Researcher: The target is a nucleic acid-binding protein from Pseudanabaena, possibly a single domain of it: MSLWILDTNHIRYLQNSHPNILKRLVVANPKDVAITDITAEEQIRGWLKFMDVKSERCVWAYKGFRDTLAYLGTINILNFDENAYQIYLDLKKQLTNRVGTKDLQIAAIALSVGGIVVTSNYKDFGQVPNLPIEDWTL

The starting binder is a nanobody, numbered sequentially along its chain: QVQLVETGGGLVQPGGSLRLSCTASGFSLDRFSNTWYRQAPGKQRELVAVILPDGGRKNYTDSVRGRFTISRDNTKNMVYLQMNSLKPEDTAVYYCNVGFSLSWGQGTQVTVSS

In silico complex, binder last:
């Protein structure tokens, strides 16, 4: 039984209807697919910049924000908890500044639960020891 | 809270047709992929059809391709499954879902029997 953890870029590709990601997602059991707190935060942050009452798109932005909150409440979101934090600290020592903070947090969450990171960023995630990786864009 | 309600199931003879409907409260269906799944007694839930956001690209499992059609009415926030040329093996409870959500409705029973 595998747990697939989509990175932020794969969520962006999915939102743009990437055909290979959709083929994989359509046949996956929803309980075996997750994102992290890191990706959830980025989804929410993406709406905050448009939520300005002076914008002609203001109503659209608030509706998008509410739709995103509702959707996030229905999916498996993995927590950046104490176990993940300790793994993150170990990874940061080993890799120093070679992998960005958010990617290290995602990797640490994945290692803490024995999950597979689904990403096209092999350059960064491939540096993380013992991390299973798949690329659903292929 | 997101709620999904499936309707339109029933008893039909082989070769017949049914149209299933899915409504959602709490968010707009057109922002996410919408799927139909089915579960026959003693079987795992399986994918039937998907309709993608924007542009409405559709995909189907092989056993229903050419017989079933998924569609969406954004003004009513509804997703449909038109099922034609129904076979006994299509007998199942049908569920709609949003993306890879863990939230499920009660489903609607489809029974194909002579």
């Amino acid at each position: 039984m595998s747990l697939w953890i989509l990175d932020t870029n794969h969520i962006r590709y999915l939102q743009n209807s990437h055909p290979n990601i959709l083929k994989r997602l359509v046949v996956a059991n929803p309980k075996d697919v997750a994102i992290t707190d890191i990706t959830a935060e980025e989804q929410i942050r993406g709406w905050l910049k448009f939520m300005d009452v002076k914008s002609e798109r203001c109503v659209w932005a608030y509706k998008g924000f509410r739709d995103t909150l509702a959707y996030l409440g229905t999916i498996n979101i993995l927590n950046f908890d104490e176990n993940a934090y300790q793994i993150y600290l170990d990874l940061k020592k080993q890799l120093t500044n070679r992998v960005g903070t958010k990617d290290l947090q995602i990797a640490a969450i994945a290692l803490s639960v024995g999950g597979i990171v689904v990403t096209s960023n092999y350059k960064d995630f491939g540096q993380v020891p013992n991390l299973p990786i798949e690329d659903w864009t292929l | 809270q997101v709620q999904l309600v499936e309707t339109g199931g029933g008893l039909v003879q082989p070769g017949g047709s049914l149209r299933l409907s899915c409504t959602a409260s709490g968010f707009s269906l057109d922002r996410f992929s919408n799927t139909w799944y089915r579960q026959a007694p003693g079987k795992q839930r399986e994918l039937v059809a998907v309709i993608l956001p924007d542009g409405g690209r559709k995909n189907y499992t092989d056993s229903v391709r050419g017989r079933f059609t998924i569609s969406r009415d954004n003004t009513k926030n509804m997703v449909y499954l038109q099922m034609n040329s129904l076979k006994p093996e299509d007998t199942a409870v049908y569920y709609c879902n949003v993306g890879f959500s863990l939230s499920w409705g009660q489903g609607t029973q489809v029974t194909v029997s002579s």

How does it sit?

Modeller: All structures and binding effects here are computed, not measured. In the binder's CDR1, Phe27 lies against target Asp67 and Ala70, Ser28 hydrogen-bonds to Lys63 and Asp67, and Arg31 forms a salt bridge with Asp67. In CDR3, Phe100 meets a hydrophobic target patch including Leu14, Leu25 and Val33, while Ser101 and the Leu102 backbone hydrogen-bond to target Thr74. This design is our first reference.

Researcher: What happens with Arg31→Asn and Leu102→Tyr in the binder?

Modeller: The pair is predicted to be harmful. Asparagine cannot keep the salt bridge, and tyrosine replaces a leucine resting on target Pro30, Lys31 and Asn76. The variant has no reliable pose, and either change could be responsible.

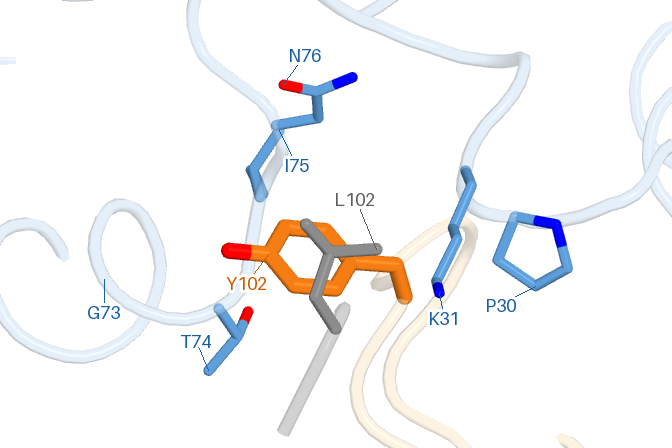
Leu102→Tyr near target Pro30, Lys31 and Asn76, with the old side chain gray, the new one orange and target residues blue. The close-ups each come from a single predicted structure, whose polar contacts are dashed; the discussion ignores those that don't recur across predictions.

Researcher: And Phe27→Lys?

Modeller: That is predicted to be very harmful. A flexible, charged chain replaces the ring lying on target Asp67 and Ala70. Lost packing may matter, but the new pose is uncertain.

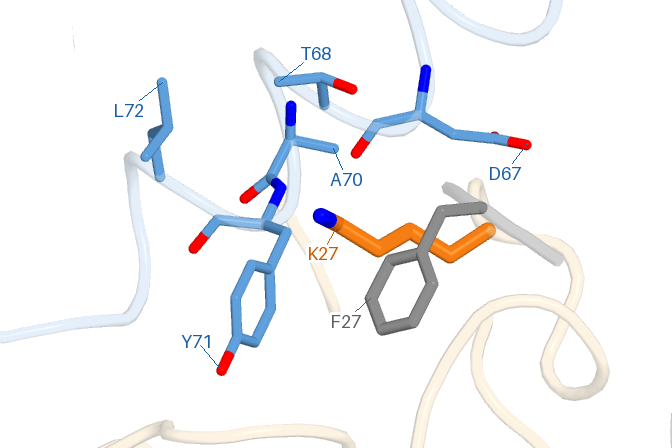
Phe27→Lys, laid onto the earlier design's pose, near target Asp67, Ala70 and Tyr71.

Researcher: What about Arg31→Pro?

Modeller: Proline is predicted to be deleterious. It offers target Asp67 no positive charge and constrains the loop's backbone, though without a dependable pose these are only possible reasons.

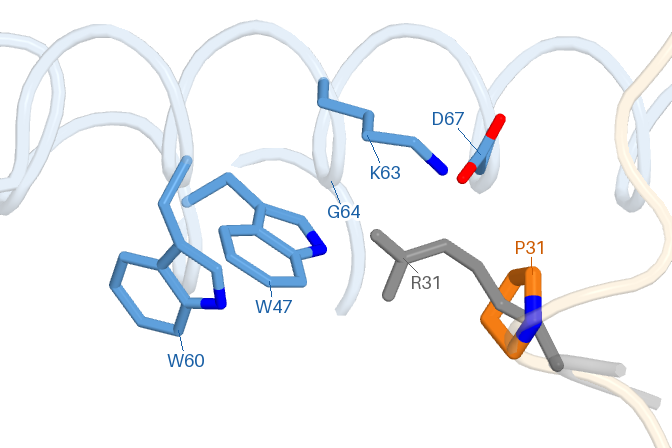
Arg31→Pro near target Trp47 and Asp67.

Researcher: How does Phe27→Ser fare?

Modeller: It is predicted to be harmful. Small, polar serine probably cannot cover target Asp67 and Ala70 as the ring does; its own contacts are unresolved.

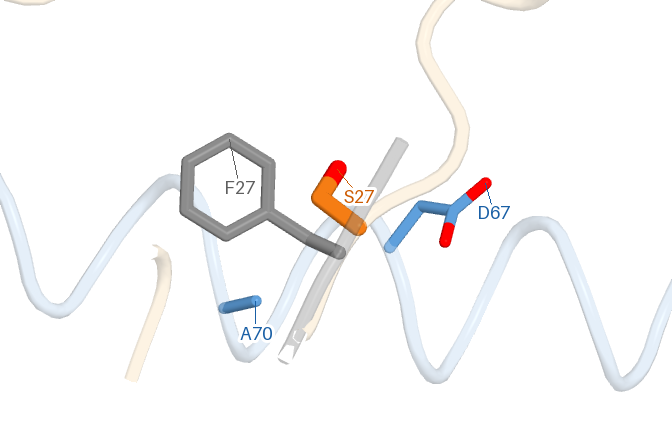
Phe27→Ser beside target Asp67 and Ala70.

Researcher: And Arg31→Glu?

Modeller: This change is predicted to be strongly deleterious. The binder cannot be placed reliably, but reversing the charge would plausibly turn attraction to target Asp67 into repulsion.

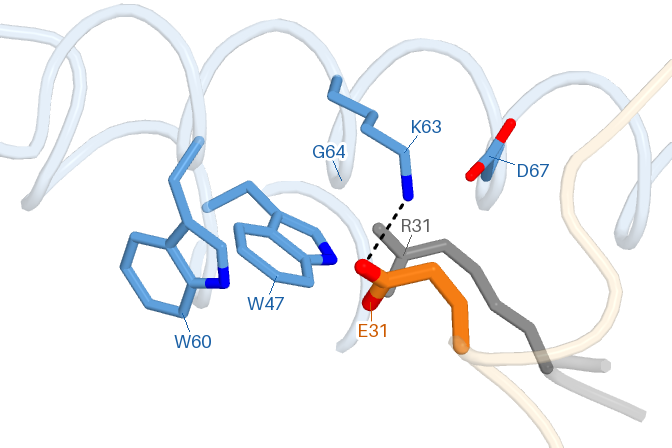
Arg31→Glu near target Trp47, Lys63 and Asp67.

Researcher: What does Ser101→Gln do?

Modeller: Glutamine is predicted to be harmful. Serine hydrogen-bonds to both the backbone and side chain of target Thr74. A longer residue may not suit that spacing, although its placement is uncertain.

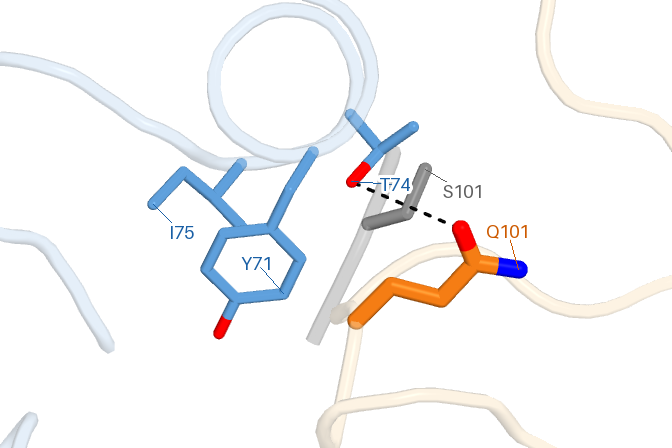
Ser101→Gln beside target Tyr71, Thr74 and Ile75.

Researcher: And Phe27→Gly?

Modeller: Removing the side chain is predicted to be deleterious. No trustworthy pose emerges, but together with lysine and serine, it suggests that the ring's packing on target Asp67 and Ala70 matters.

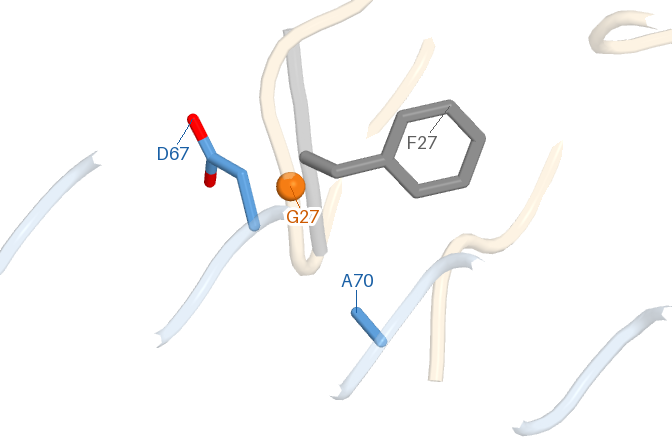
Phe27→Gly beside target Asp67 and Ala70.

Researcher: What about Gly99→Leu?

Modeller: It is predicted to be highly beneficial, and this variant becomes the reference. Glycine only grazes target Tyr71, whereas leucine packs against Leu14 and Leu25 and makes a backbone hydrogen bond with Tyr71. It probably fills vacant hydrophobic space. Elsewhere, binder Asn59 reaches target Leu22, and binder Phe100 trades target Ile75 for Leu6.

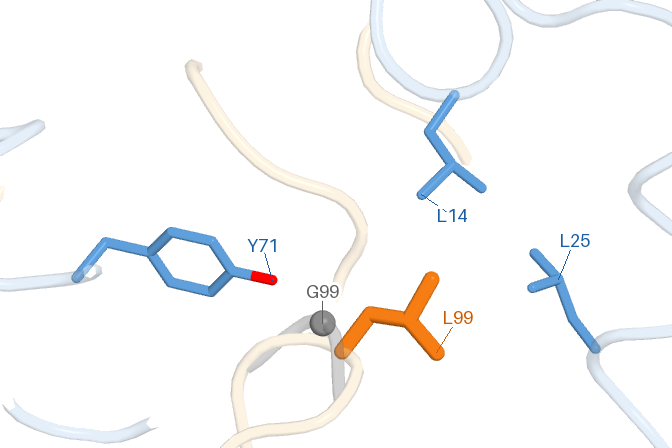
Gly99→Leu among target Leu14, Leu25 and Tyr71.

Researcher: How do Ser28→Glu and Phe100→Trp compare with that?

Modeller: Together they are predicted to be harmful. Glutamate touches target Lys63 and keeps the backbone hydrogen bond to Asp67, but loses serine's side-chain bond. Tryptophan retains target Leu6, Leu25 and Val33 but not Leu14. Binder Gly26 gains a hydrogen bond to target Lys63, while binder Arg31 stops packing against Asp67. Either the added negative charge or the larger ring could be at fault.

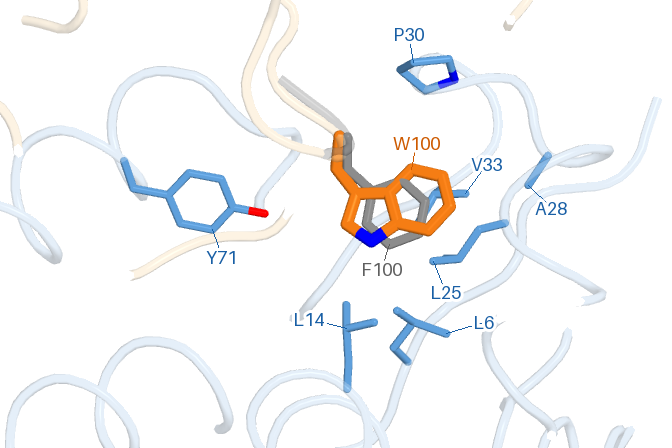
Phe100→Trp among target Leu6, Leu14, Leu25 and Val33.

Researcher: And Arg57→Lys with Phe100→Thr?

Modeller: That combination is predicted to be very harmful. In CDR2, arginine lies against target Ser17 and hydrogen-bonds to its backbone; lysine finds no lasting partner. Threonine hydrogen-bonds to target Tyr71 but keeps only Leu25 from phenylalanine's packing, and binder Asn59 leaves target Leu22. Reduced hydrophobic coverage is a plausible cause, though the changes are not separated.

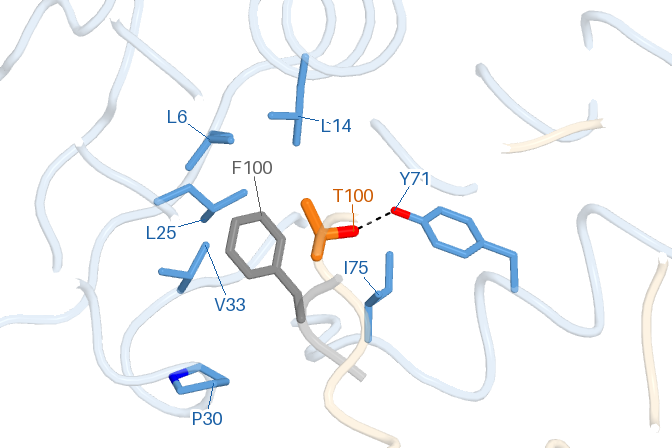
Phe100→Thr near target Leu14, Leu25 and Tyr71.

Researcher: What about Arg57→Gly with Lys58→Thr?

Modeller: These are predicted to be neutral, so the reference stays. Glycine gives up target Ser17, and threonine, like lysine, only brushes Leu22. The arginine's contact therefore looks dispensable.

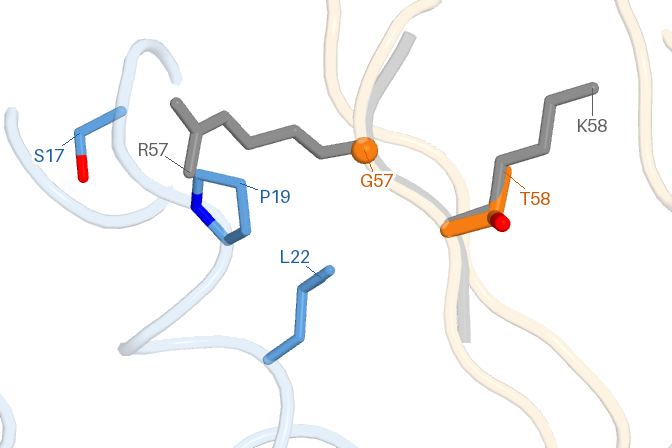
Arg57→Gly and Lys58→Thr near target Ser17, Pro19 and Leu22.

Researcher: And Arg31→Phe with Pro53→Met?

Modeller: The variant is predicted to be deleterious. Phenylalanine keeps arginine's packing and adds target Trp60 and Lys63, but forfeits the Asp67 salt bridge. Methionine touches target Gln15 as proline does, and binder Val50 gains target Leu22. Extra packing may not replace the charge pair, although losing proline's rigidity could also contribute.

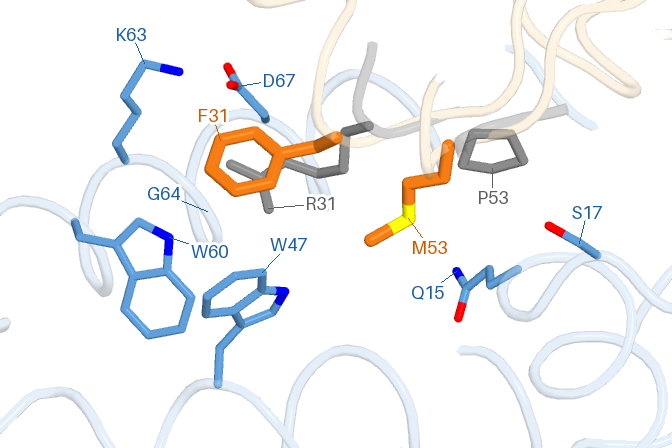
Arg31→Phe and Pro53→Met with target Gln15, Trp47, Trp60 and Asp67.

Researcher: What does Ser33→Ile do?

Modeller: It is predicted to be harmless but no improvement, leaving the reference unchanged. Isoleucine packs against target Leu14, which serine scarcely reaches, and binder Val50 meets target Leu22. Binder Arg31 loses its packing on target Asp67, perhaps offsetting those gains.

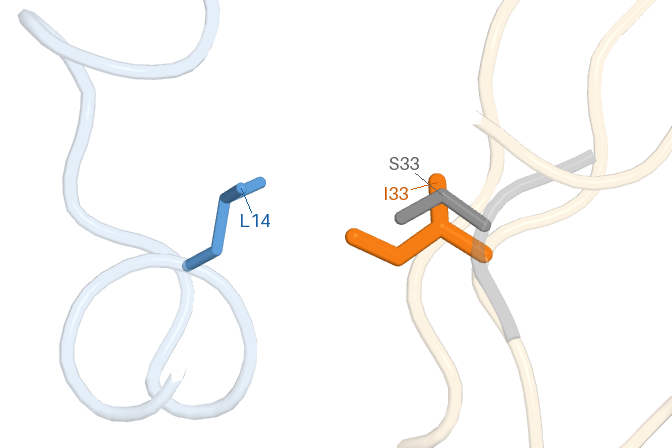
Ser33→Ile beside target Leu14.

Researcher: And Phe27→Tyr?

Modeller: Tyrosine is predicted to be neutral and is not carried forward. It keeps target Asp67 and Ala70, though not the Tyr71 contact phenylalanine makes in this reference. Alongside the earlier substitutions, this suggests a preference for an aromatic ring.

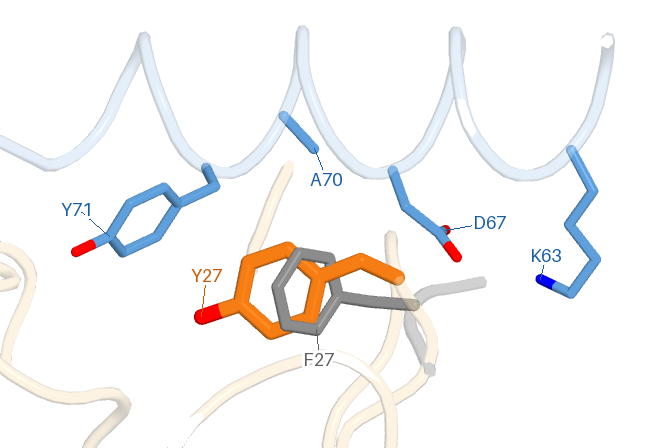
Phe27→Tyr near target Asp67, Ala70 and Tyr71.

Researcher: How about Arg31→Thr with Phe100→Tyr?

Modeller: They are predicted to be strongly deleterious. Threonine replaces the salt bridge with hydrogen bonds to target Lys63 and Asp67. Tyrosine packs against target Ile11 and Leu14 and makes a backbone hydrogen bond with Tyr71, leaving Leu6, Leu25 and Val33. The whole binder shifts: its Asp30 pairs with target Lys63 but approaches the like-charged Asp67, and its Leu47, Asn59 and Val98 lose packing. Neither change can be singled out.

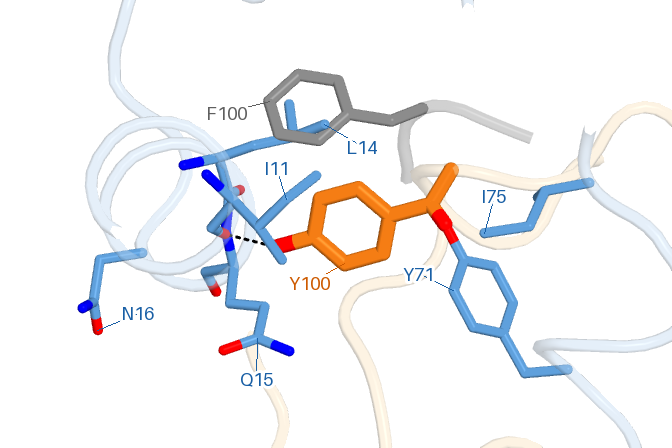
Phe100→Tyr, with the old binder laid onto the new pose, near target Ile11, Leu14 and Tyr71.

Researcher: And Leu99→Val with Phe100→Val?

Modeller: This pair is predicted to be very harmful. Val99 keeps target Leu14 and the Tyr71 hydrogen bond but loses Leu25. Val100 touches target Leu14 and Ile75, giving up Leu6, Leu25 and Val33. The valines are hydrophobic, but together seem too short to span the patch.

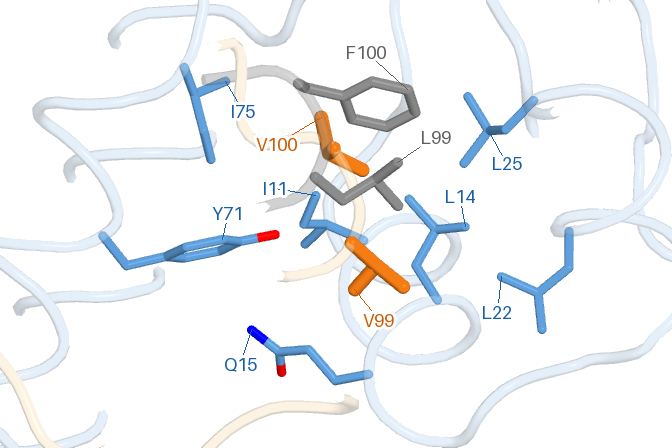
Leu99→Val and Phe100→Val among target Leu14, Leu25, Tyr71 and Ile75.

Researcher: What about Ser33→Ile with Phe100→Leu?

Modeller: The combination is predicted to be helpful and becomes the reference. Isoleucine packs against target Leu14 and Leu22, while Leu100 keeps only Val33. Target Val26 gains packing from binder Leu99 and a hydrogen bond to its backbone from binder Tyr37; binder Asn59 leaves target Leu22. Since Ser33→Ile alone is predicted to be neutral, Leu100 seems to matter, at least alongside Ile33. Its own reduced contacts do not explain the gain, but it may let its neighbours settle closer.

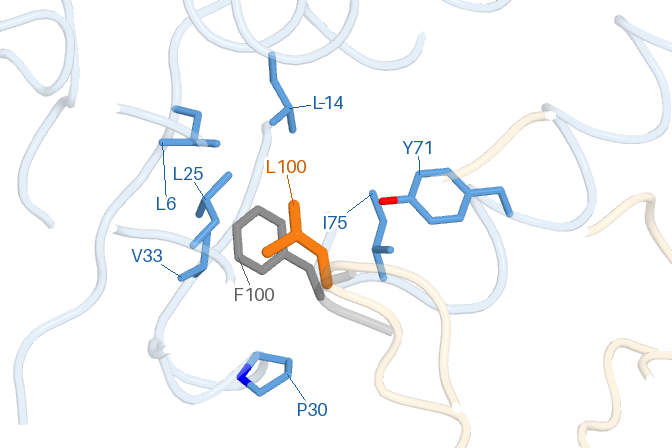
Phe100→Leu near target Leu14, Leu25 and Val33.

Researcher: And Leu52→Met?

Modeller: That change is predicted to be neutral, so leucine stays. Methionine preserves the packing on target Leu22 and adds Ser17, apparently to little effect.

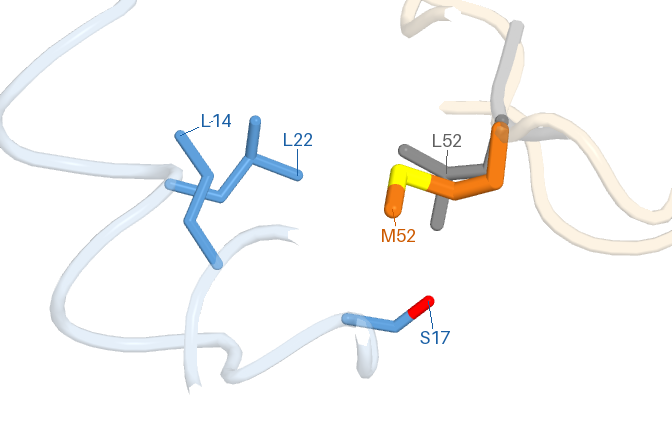
Leu52→Met near target Leu14, Ser17 and Leu22.

Researcher: Which design is best overall?

Modeller: The one carrying Ser33→Ile, Gly99→Leu and Phe100→Leu, which is predicted to be far better than the start and has a confidently modelled interface: QVQLVETGGGLVQPGGSLRLSCTASGFSLDRFINTWYRQAPGKQRELVAVILPDGGRKNYTDSVRGRFTISRDNTKNMVYLQMNSLKPEDTAVYYCNVLLSLSWGQGTQVTVSS

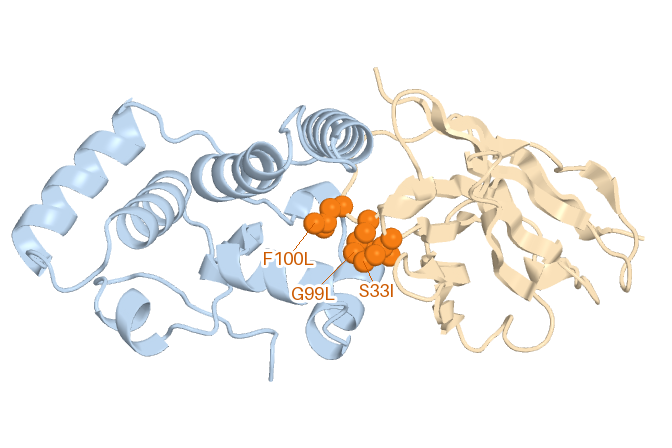
The whole final complex, with the target pale blue, the binder pale orange and side chains that differ from the start as orange spheres.

Researcher: What does this target want from a binder?

Modeller: The predictions favor hydrophobic coverage of target Leu14, Leu22, Leu25, Val26 and Val33. Binder Leu99 gives the clearest gain, and Ile33 with Leu100 adds to it. Around target Asp67 and Ala70, they favor an aromatic ring at binder position 27 and positively charged arginine at 31. Target Thr74 appears best served by a small hydrogen-bonding serine at binder position 101, beside the backbone bond from Leu102. Binder positions 52, 57 and 58 tolerate the changes considered.

The predictions disfavor removing the ring at 27, replacing Arg31, especially with a negative charge, and lengthening Ser101 to glutamine. Tryptophan, tyrosine, threonine and valine at 100 also look unpromising, although each appears only alongside another change.